# Substitutions in a minibinder against the methylase subunit YeeA

The target was the bacterial Type II restriction enzyme methylase subunit YeeA (FIG045374).

Target sequence: MSGAADRQKLAATPHLFRETRNPDNFIAIPVVSSERRAYIPMDYLSSDVIAGNKLFILPDATKYDFGILESIVHMSWMRMVAGRLETRYSYSKTLVYNDFSWPNVNKMQRDRITETAQSILDARKLYPDSSLADLYDPLTMPIELRKAHEANDKAVLQAYGLKPSATEAEIVQHLFKMYEKLTAKDDK

Starting binder sequence: NEELRREIAELRRRIARLKAEIARLLREFDESSSPRERRKIKRAIFRANFYDYMDSYALEKAEAELAQ

All structures and binding effects described here were computed, and none should be taken as an experimental measurement.

## Aromatic and basic residues of binder helix 2

The first mutant carried Tyr53→Phe, and the predicted verdict was an improved binder. The tyrosine had rested against target Met80, Glu168 and Val172 and hydrogen-bonded to Glu168. Phenylalanine gave up that bond but kept the packing, suggesting that the ring mattered more than its hydroxyl. Elsewhere, binder Arg47 gained contact with target Phe176, while binder Arg43 lost a hydrogen bond to the target backbone and Asn49 lost contact with target Val81. This mutant became the current lead.

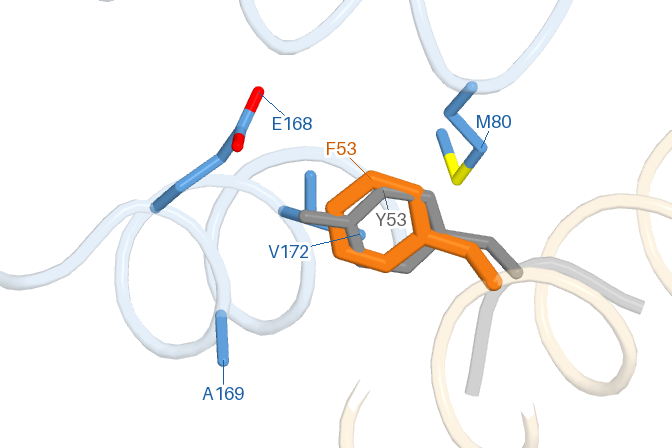
Tyr53→Phe, with the old side chain in gray, the new one in orange, and target Met80, Glu168, Ala169 and Val172 in blue. The close-ups each come from a single predicted structure, whose polar contacts are dashed; the description keeps to bonds found in a majority of the models.

Arg47→Ala was computed to be detrimental relative to the current lead. Arginine had lain against target Phe176 and formed a salt bridge with Glu180. Alanine, short and uncharged, only grazed Phe176, so the loss probably reflected both reach and charge.

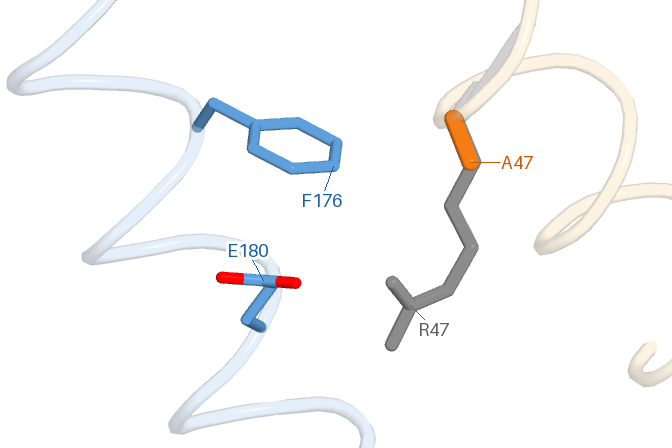
Arg47→Ala beside target Phe176 and Glu180.

With Arg43→Lys, the binder was predicted to hold the target about as well as the current lead, which stayed in place. Lysine preserved the salt bridge to target Asp187 and the packing on Thr183, losing the contact with Tyr179. Either long, positive side chain apparently served here.

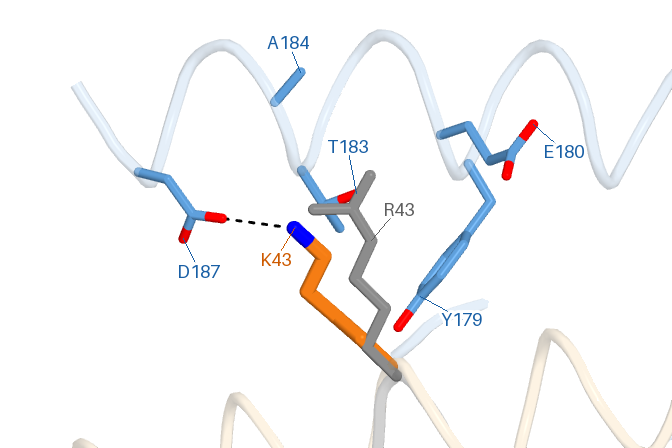
Arg43→Lys with target Tyr179, Glu180, Thr183, Ala184 and Asp187.

For Phe53→Leu, the modelled verdict was an impaired binder. Leucine still met target Glu168 but no longer reached Met80 or Val172, and binder Phe50 also lost Met80. A branched side chain seemed a poor substitute for the flat ring, and new contacts from binder Leu26, Phe29 and Arg39 did not compensate.

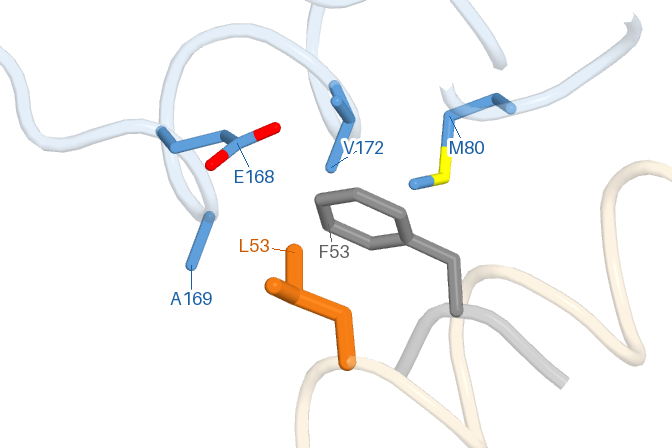
Phe53→Leu with target Met80, Glu168, Ala169 and Val172.

Lys42→Asn came out as strongly detrimental in the prediction. Lysine had leaned on target Leu95 and paired its charge with Asp99, whereas asparagine offered only a hydrogen bond to Asp99. Binder Phe50 again lost target Met80. A short, neutral amide probably could not replace the salt bridge and the aliphatic stem behind it.

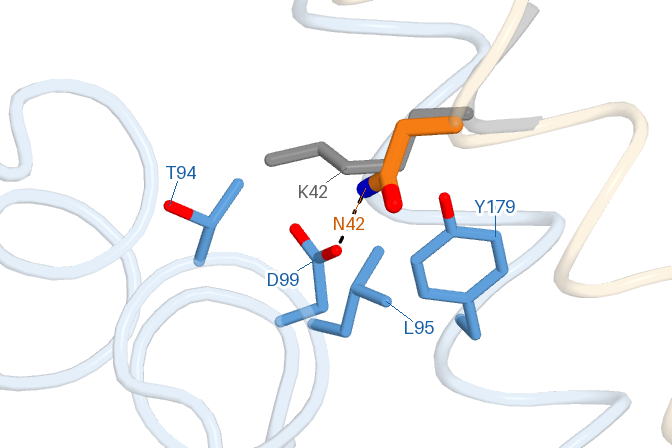
Lys42→Asn near target Thr94, Leu95, Asp99 and Tyr179.

## Binder helix 1 and the nonpolar face of helix 2

The Phe29→Asn mutant was expected to bind more loosely than the current lead. From helix 1, the ring had rested on target Thr94, but asparagine found no lasting partner, presumably because it was too small. Binder Met54 also lost contact with target Gln173.

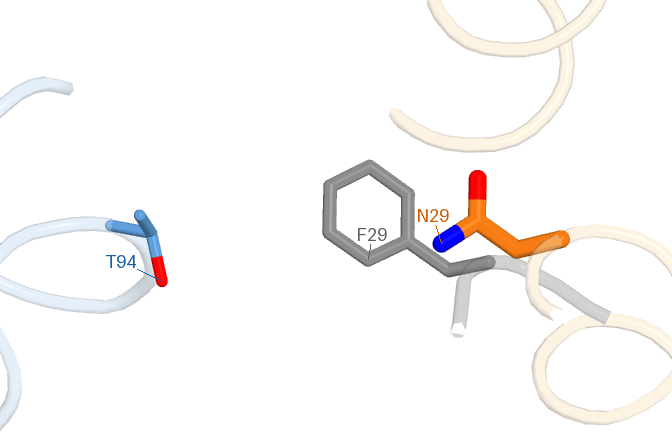
Phe29→Asn beside target Thr94.

Phe50→Leu gave a severely impaired binder in the prediction. The phenylalanine, on helix 2, had spanned target Met80, Val172, Gln173 and Phe176. The mutant could not be placed reliably on the target, so its contacts could not be read, although the smaller side chain may have left this largely nonpolar patch underfilled.

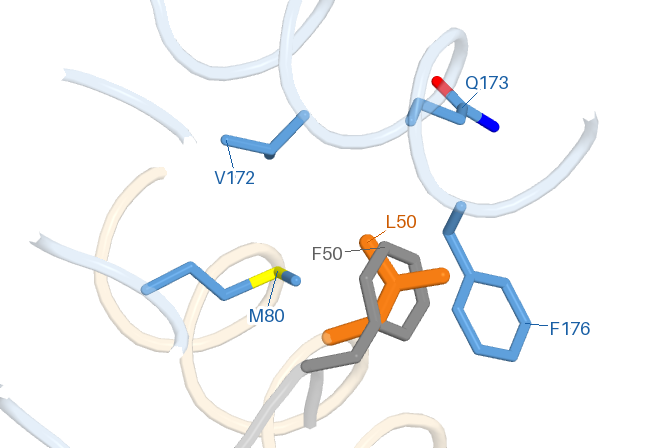
Phe50→Leu with target Met80, Val172, Gln173 and Phe176.

Back on helix 1, Leu26→His was computed to be detrimental. Both side chains merely brushed target Leu95, so the local contacts did not explain the result. Farther away, binder Arg47 lost its packing against target Phe176.

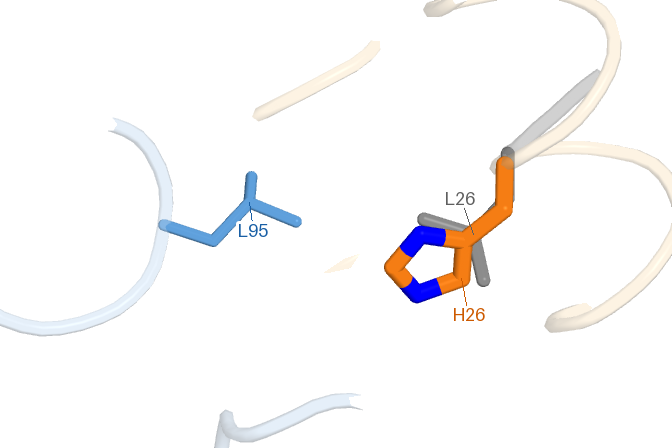
Leu26→His beside target Leu95.

With Met54→Ala on helix 2, predicted binding was far looser. Methionine had lain against target Gln173, and the mutant yielded no trustworthy arrangement of the complex. That modest contact hardly accounted for so large an effect.

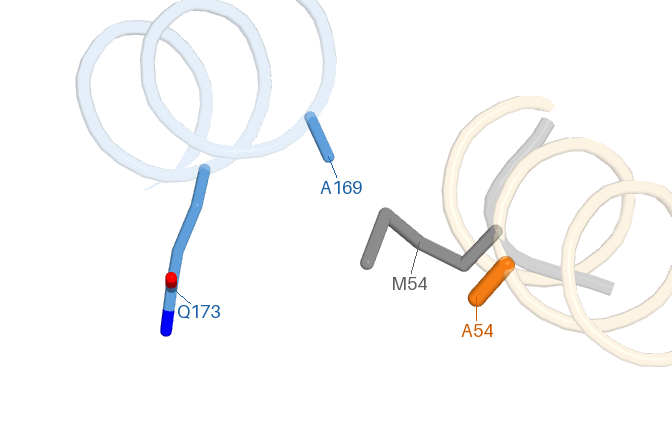
Met54→Ala near target Ala169 and Gln173.

For Phe46→Leu, the computed verdict was an improved binder. The helix 2 ring had contacted target Val81, Leu95, Asp99 and Tyr179. Leucine kept Val81 and Tyr179 and exchanged the others for Trp77 and Phe176, perhaps fitting better among the target's aromatic rings. Binder Asn49 gained packing and a backbone hydrogen bond with target Val81, while binder Met54 let go of target Gln173. The current lead now carried Leu46 and Phe53.

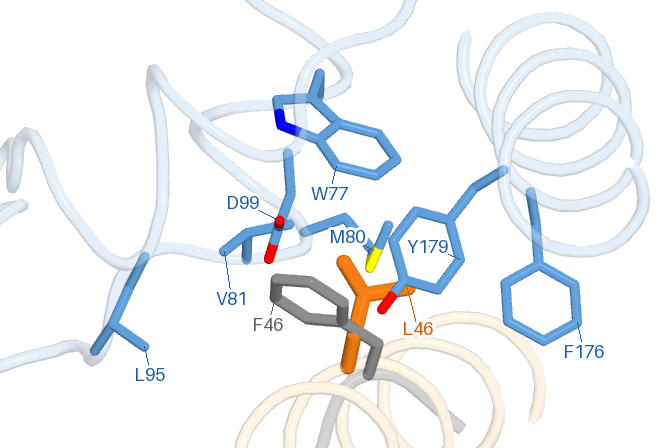
Phe46→Leu among target Trp77, Met80, Val81, Leu95, Asp99, Phe176 and Tyr179.

## The edges of the helix 2 contact face

Arg39→Glu was predicted to be inconsequential and was not kept. Neither side chain had a stable contact with the target, which probably explained why even a charge reversal made little difference.

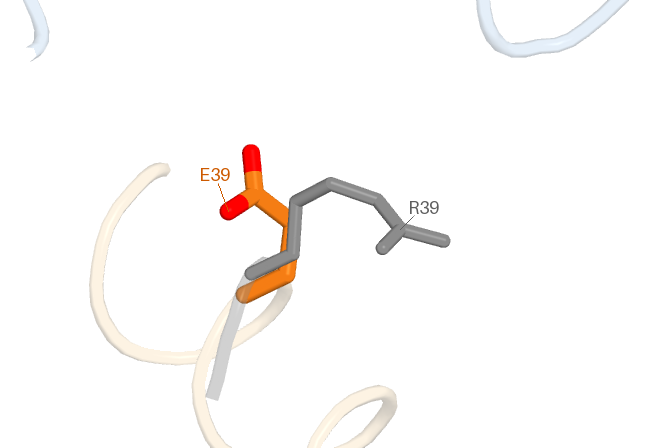
Arg39→Glu, with no target residue close enough to be drawn.

At the opposite edge, the Tyr57→Phe mutant was expected to bind more loosely than the current lead. Both rings sat on target Ala169, though binder Asn49 lost contact with target Met80. The hydroxyl had shown no hydrogen bond to the target in the current lead, so its advantage remained unexplained.

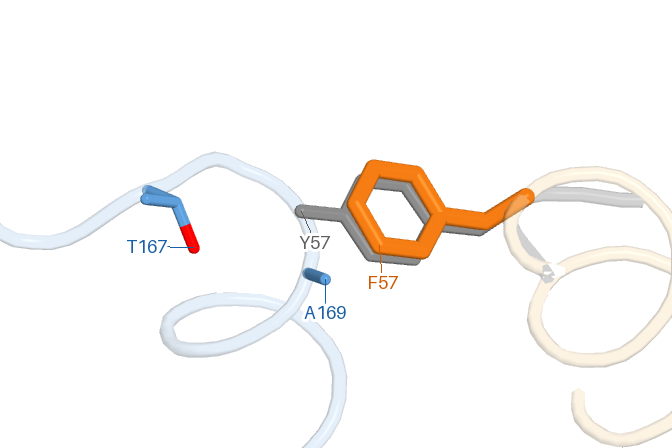
Tyr57→Phe beside target Thr167 and Ala169.

## The middle of the helix 2 contact face

Phe53→Ile produced a badly impaired binder in the prediction. The ring had covered target Met80, Glu168 and Val172, but with isoleucine no dependable binding position emerged. As with leucine, the missing aromatic surface was a plausible cause.

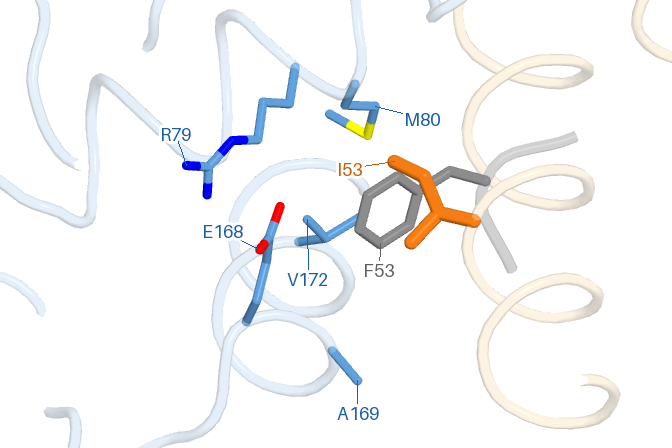
Phe53→Ile with target Arg79, Met80, Glu168, Ala169 and Val172.

Phe53→Val was computed to be detrimental. Of the ring's target partners, valine retained only Met80. Binder Tyr57 picked up packing and a hydrogen bond with target Glu168, while binder Asn49 lost target Val81. Every aliphatic replacement tried here thus fell short, pointing to a preference for a ring, although the contacts did not show why isoleucine fared especially poorly.

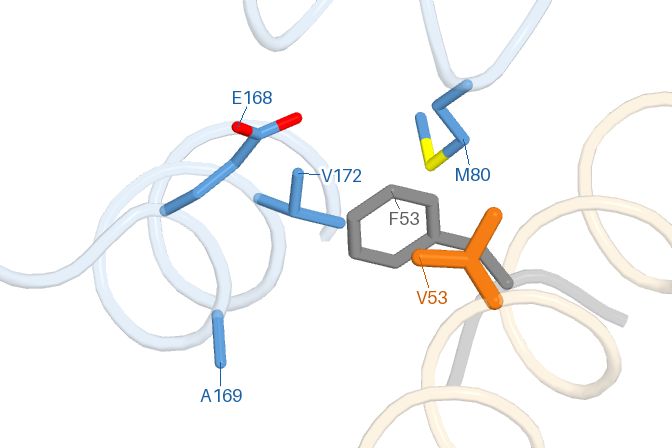
Phe53→Val with target Met80, Glu168, Ala169 and Val172.

Phe50→Leu was tried again, now alongside Leu46, and was predicted to bind far more loosely. This time leucine could be placed, and it touched the same target residues as the ring: Val172, Gln173 and Phe176. Binder Met54 even gained target Ala169 and Gln173. The list of partners therefore did not explain the drop, which may have reflected how fully each side chain covered them.

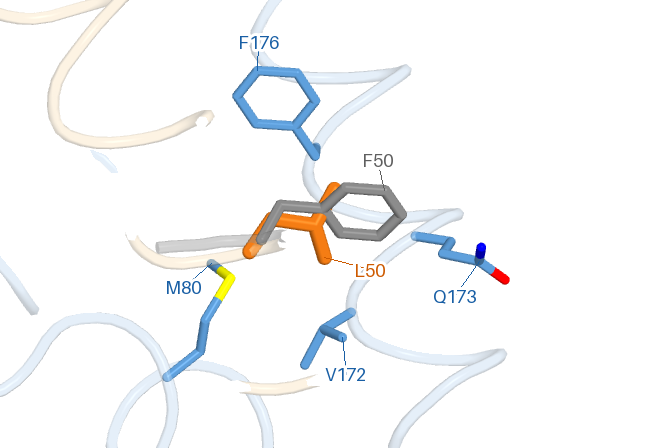
Phe50→Leu in the Leu46 background, with target Met80, Val172, Gln173 and Phe176.

For Arg47→Gln, the modelled verdict was an impaired binder. Glutamine kept the packing against target Phe176 but lost the salt bridge to Glu180, and binder Leu46 shifted from target Phe176 to Met80. Together with the alanine mutant, this suggested that packing alone was insufficient and that the positive charge counted.

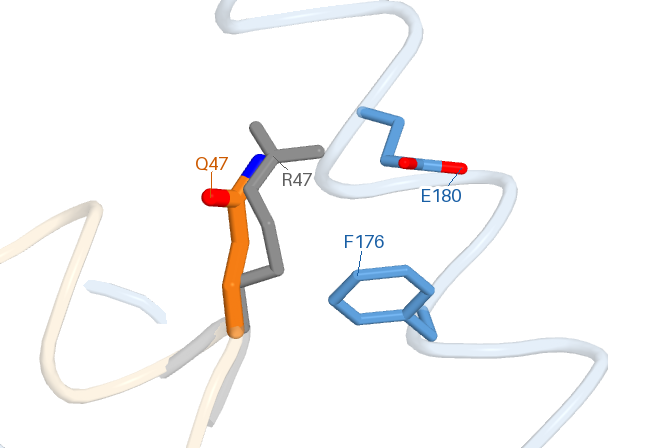
Arg47→Gln beside target Phe176 and Glu180.

Phe50→Arg was predicted to be strongly detrimental. Whereas the ring had settled against target Val172, Gln173 and Phe176, the arginine mutant had no reliable placement. Burying a charge there would probably be costly, and the leucine results implied that shape mattered as well.

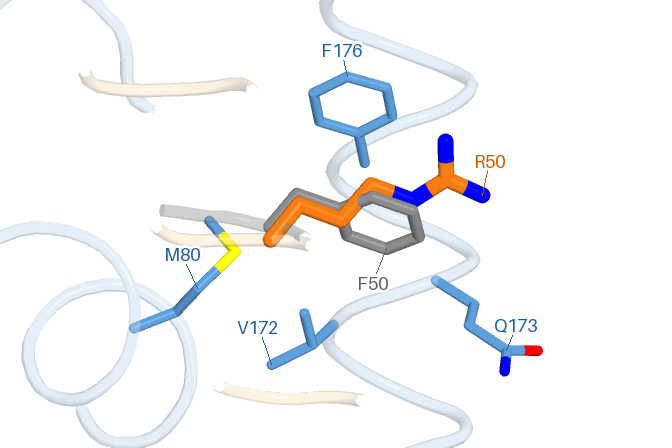
Phe50→Arg with target Met80, Val172, Gln173 and Phe176.

With Asn49→Met, the binder was expected to hold the target more tightly. Asparagine had touched target Met80 and Val81 and hydrogen-bonded to the Val81 backbone. Methionine gave up that bond and Met80, kept Val81, and extended to Arg84 and Leu85. Binder Leu26, Lys42 and Phe53 gained packing on target Leu85, Asp99 and Ala169, respectively, while binder Leu46 lost target Phe176. The longer nonpolar reach probably outweighed the lost hydrogen bond, and the substitution was kept.

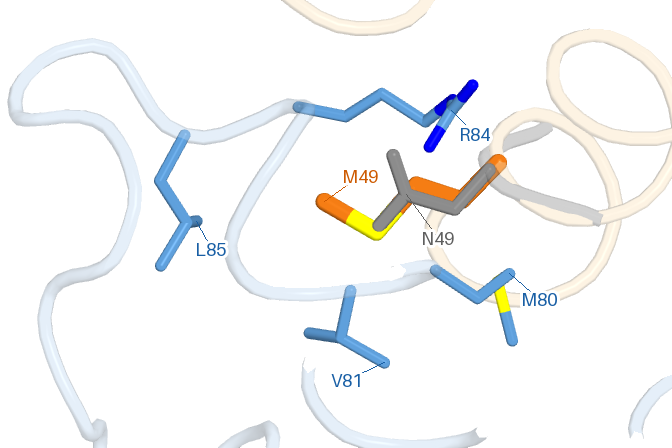
Asn49→Met with target Met80, Val81, Arg84 and Leu85.

## The interface as a whole

The best design combined Tyr53→Phe, Phe46→Leu and Asn49→Met. It was predicted to be a far better binder than the starting design, and its interface was modelled with confidence.

Final binder sequence: NEELRREIAELRRRIARLKAEIARLLREFDESSSPRERRKIKRAILRAMFYDFMDSYALEKAEAELAQ

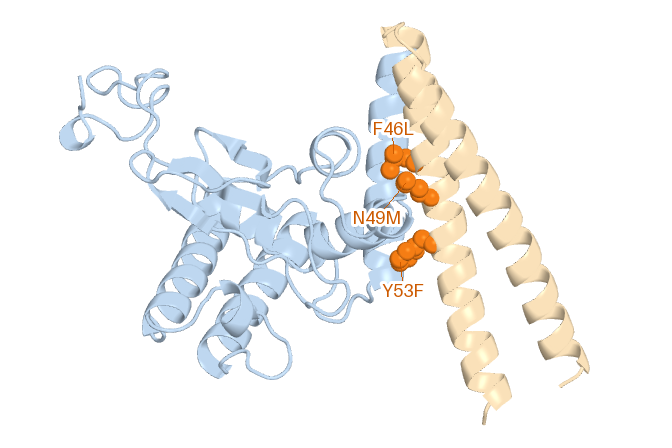
The final complex, with the target in pale blue, the binder in pale orange, and the side chains that differ from the start as orange spheres.

The predictions favored a nonpolar core on binder helix 2, with shapes matched to each site. Phenylalanine did best at position 50, against target Val172, Gln173 and Phe176, and at 53, around target Met80, Glu168 and Val172. Leucine was preferred at 46, beside target Trp77 and Tyr179, and methionine at 49, reaching target Val81, Arg84 and Leu85.

Around that core, they favored long, positive side chains facing the target's acids: Lys42 for Asp99, Arg47 for Glu180, and arginine or lysine at 43 for Asp187. Binder Asp52 also formed a salt bridge with target Arg84 in the final complex, though it was never varied. Position 39 tolerated either charge.

The predictions argued most strongly against leucine or arginine at binder position 50, isoleucine at 53, asparagine at 42 and alanine at 54. They also disfavored leucine or valine at 53 and the neutral replacements at 47, and supported keeping the binder's Leu26, Phe29 and Tyr57.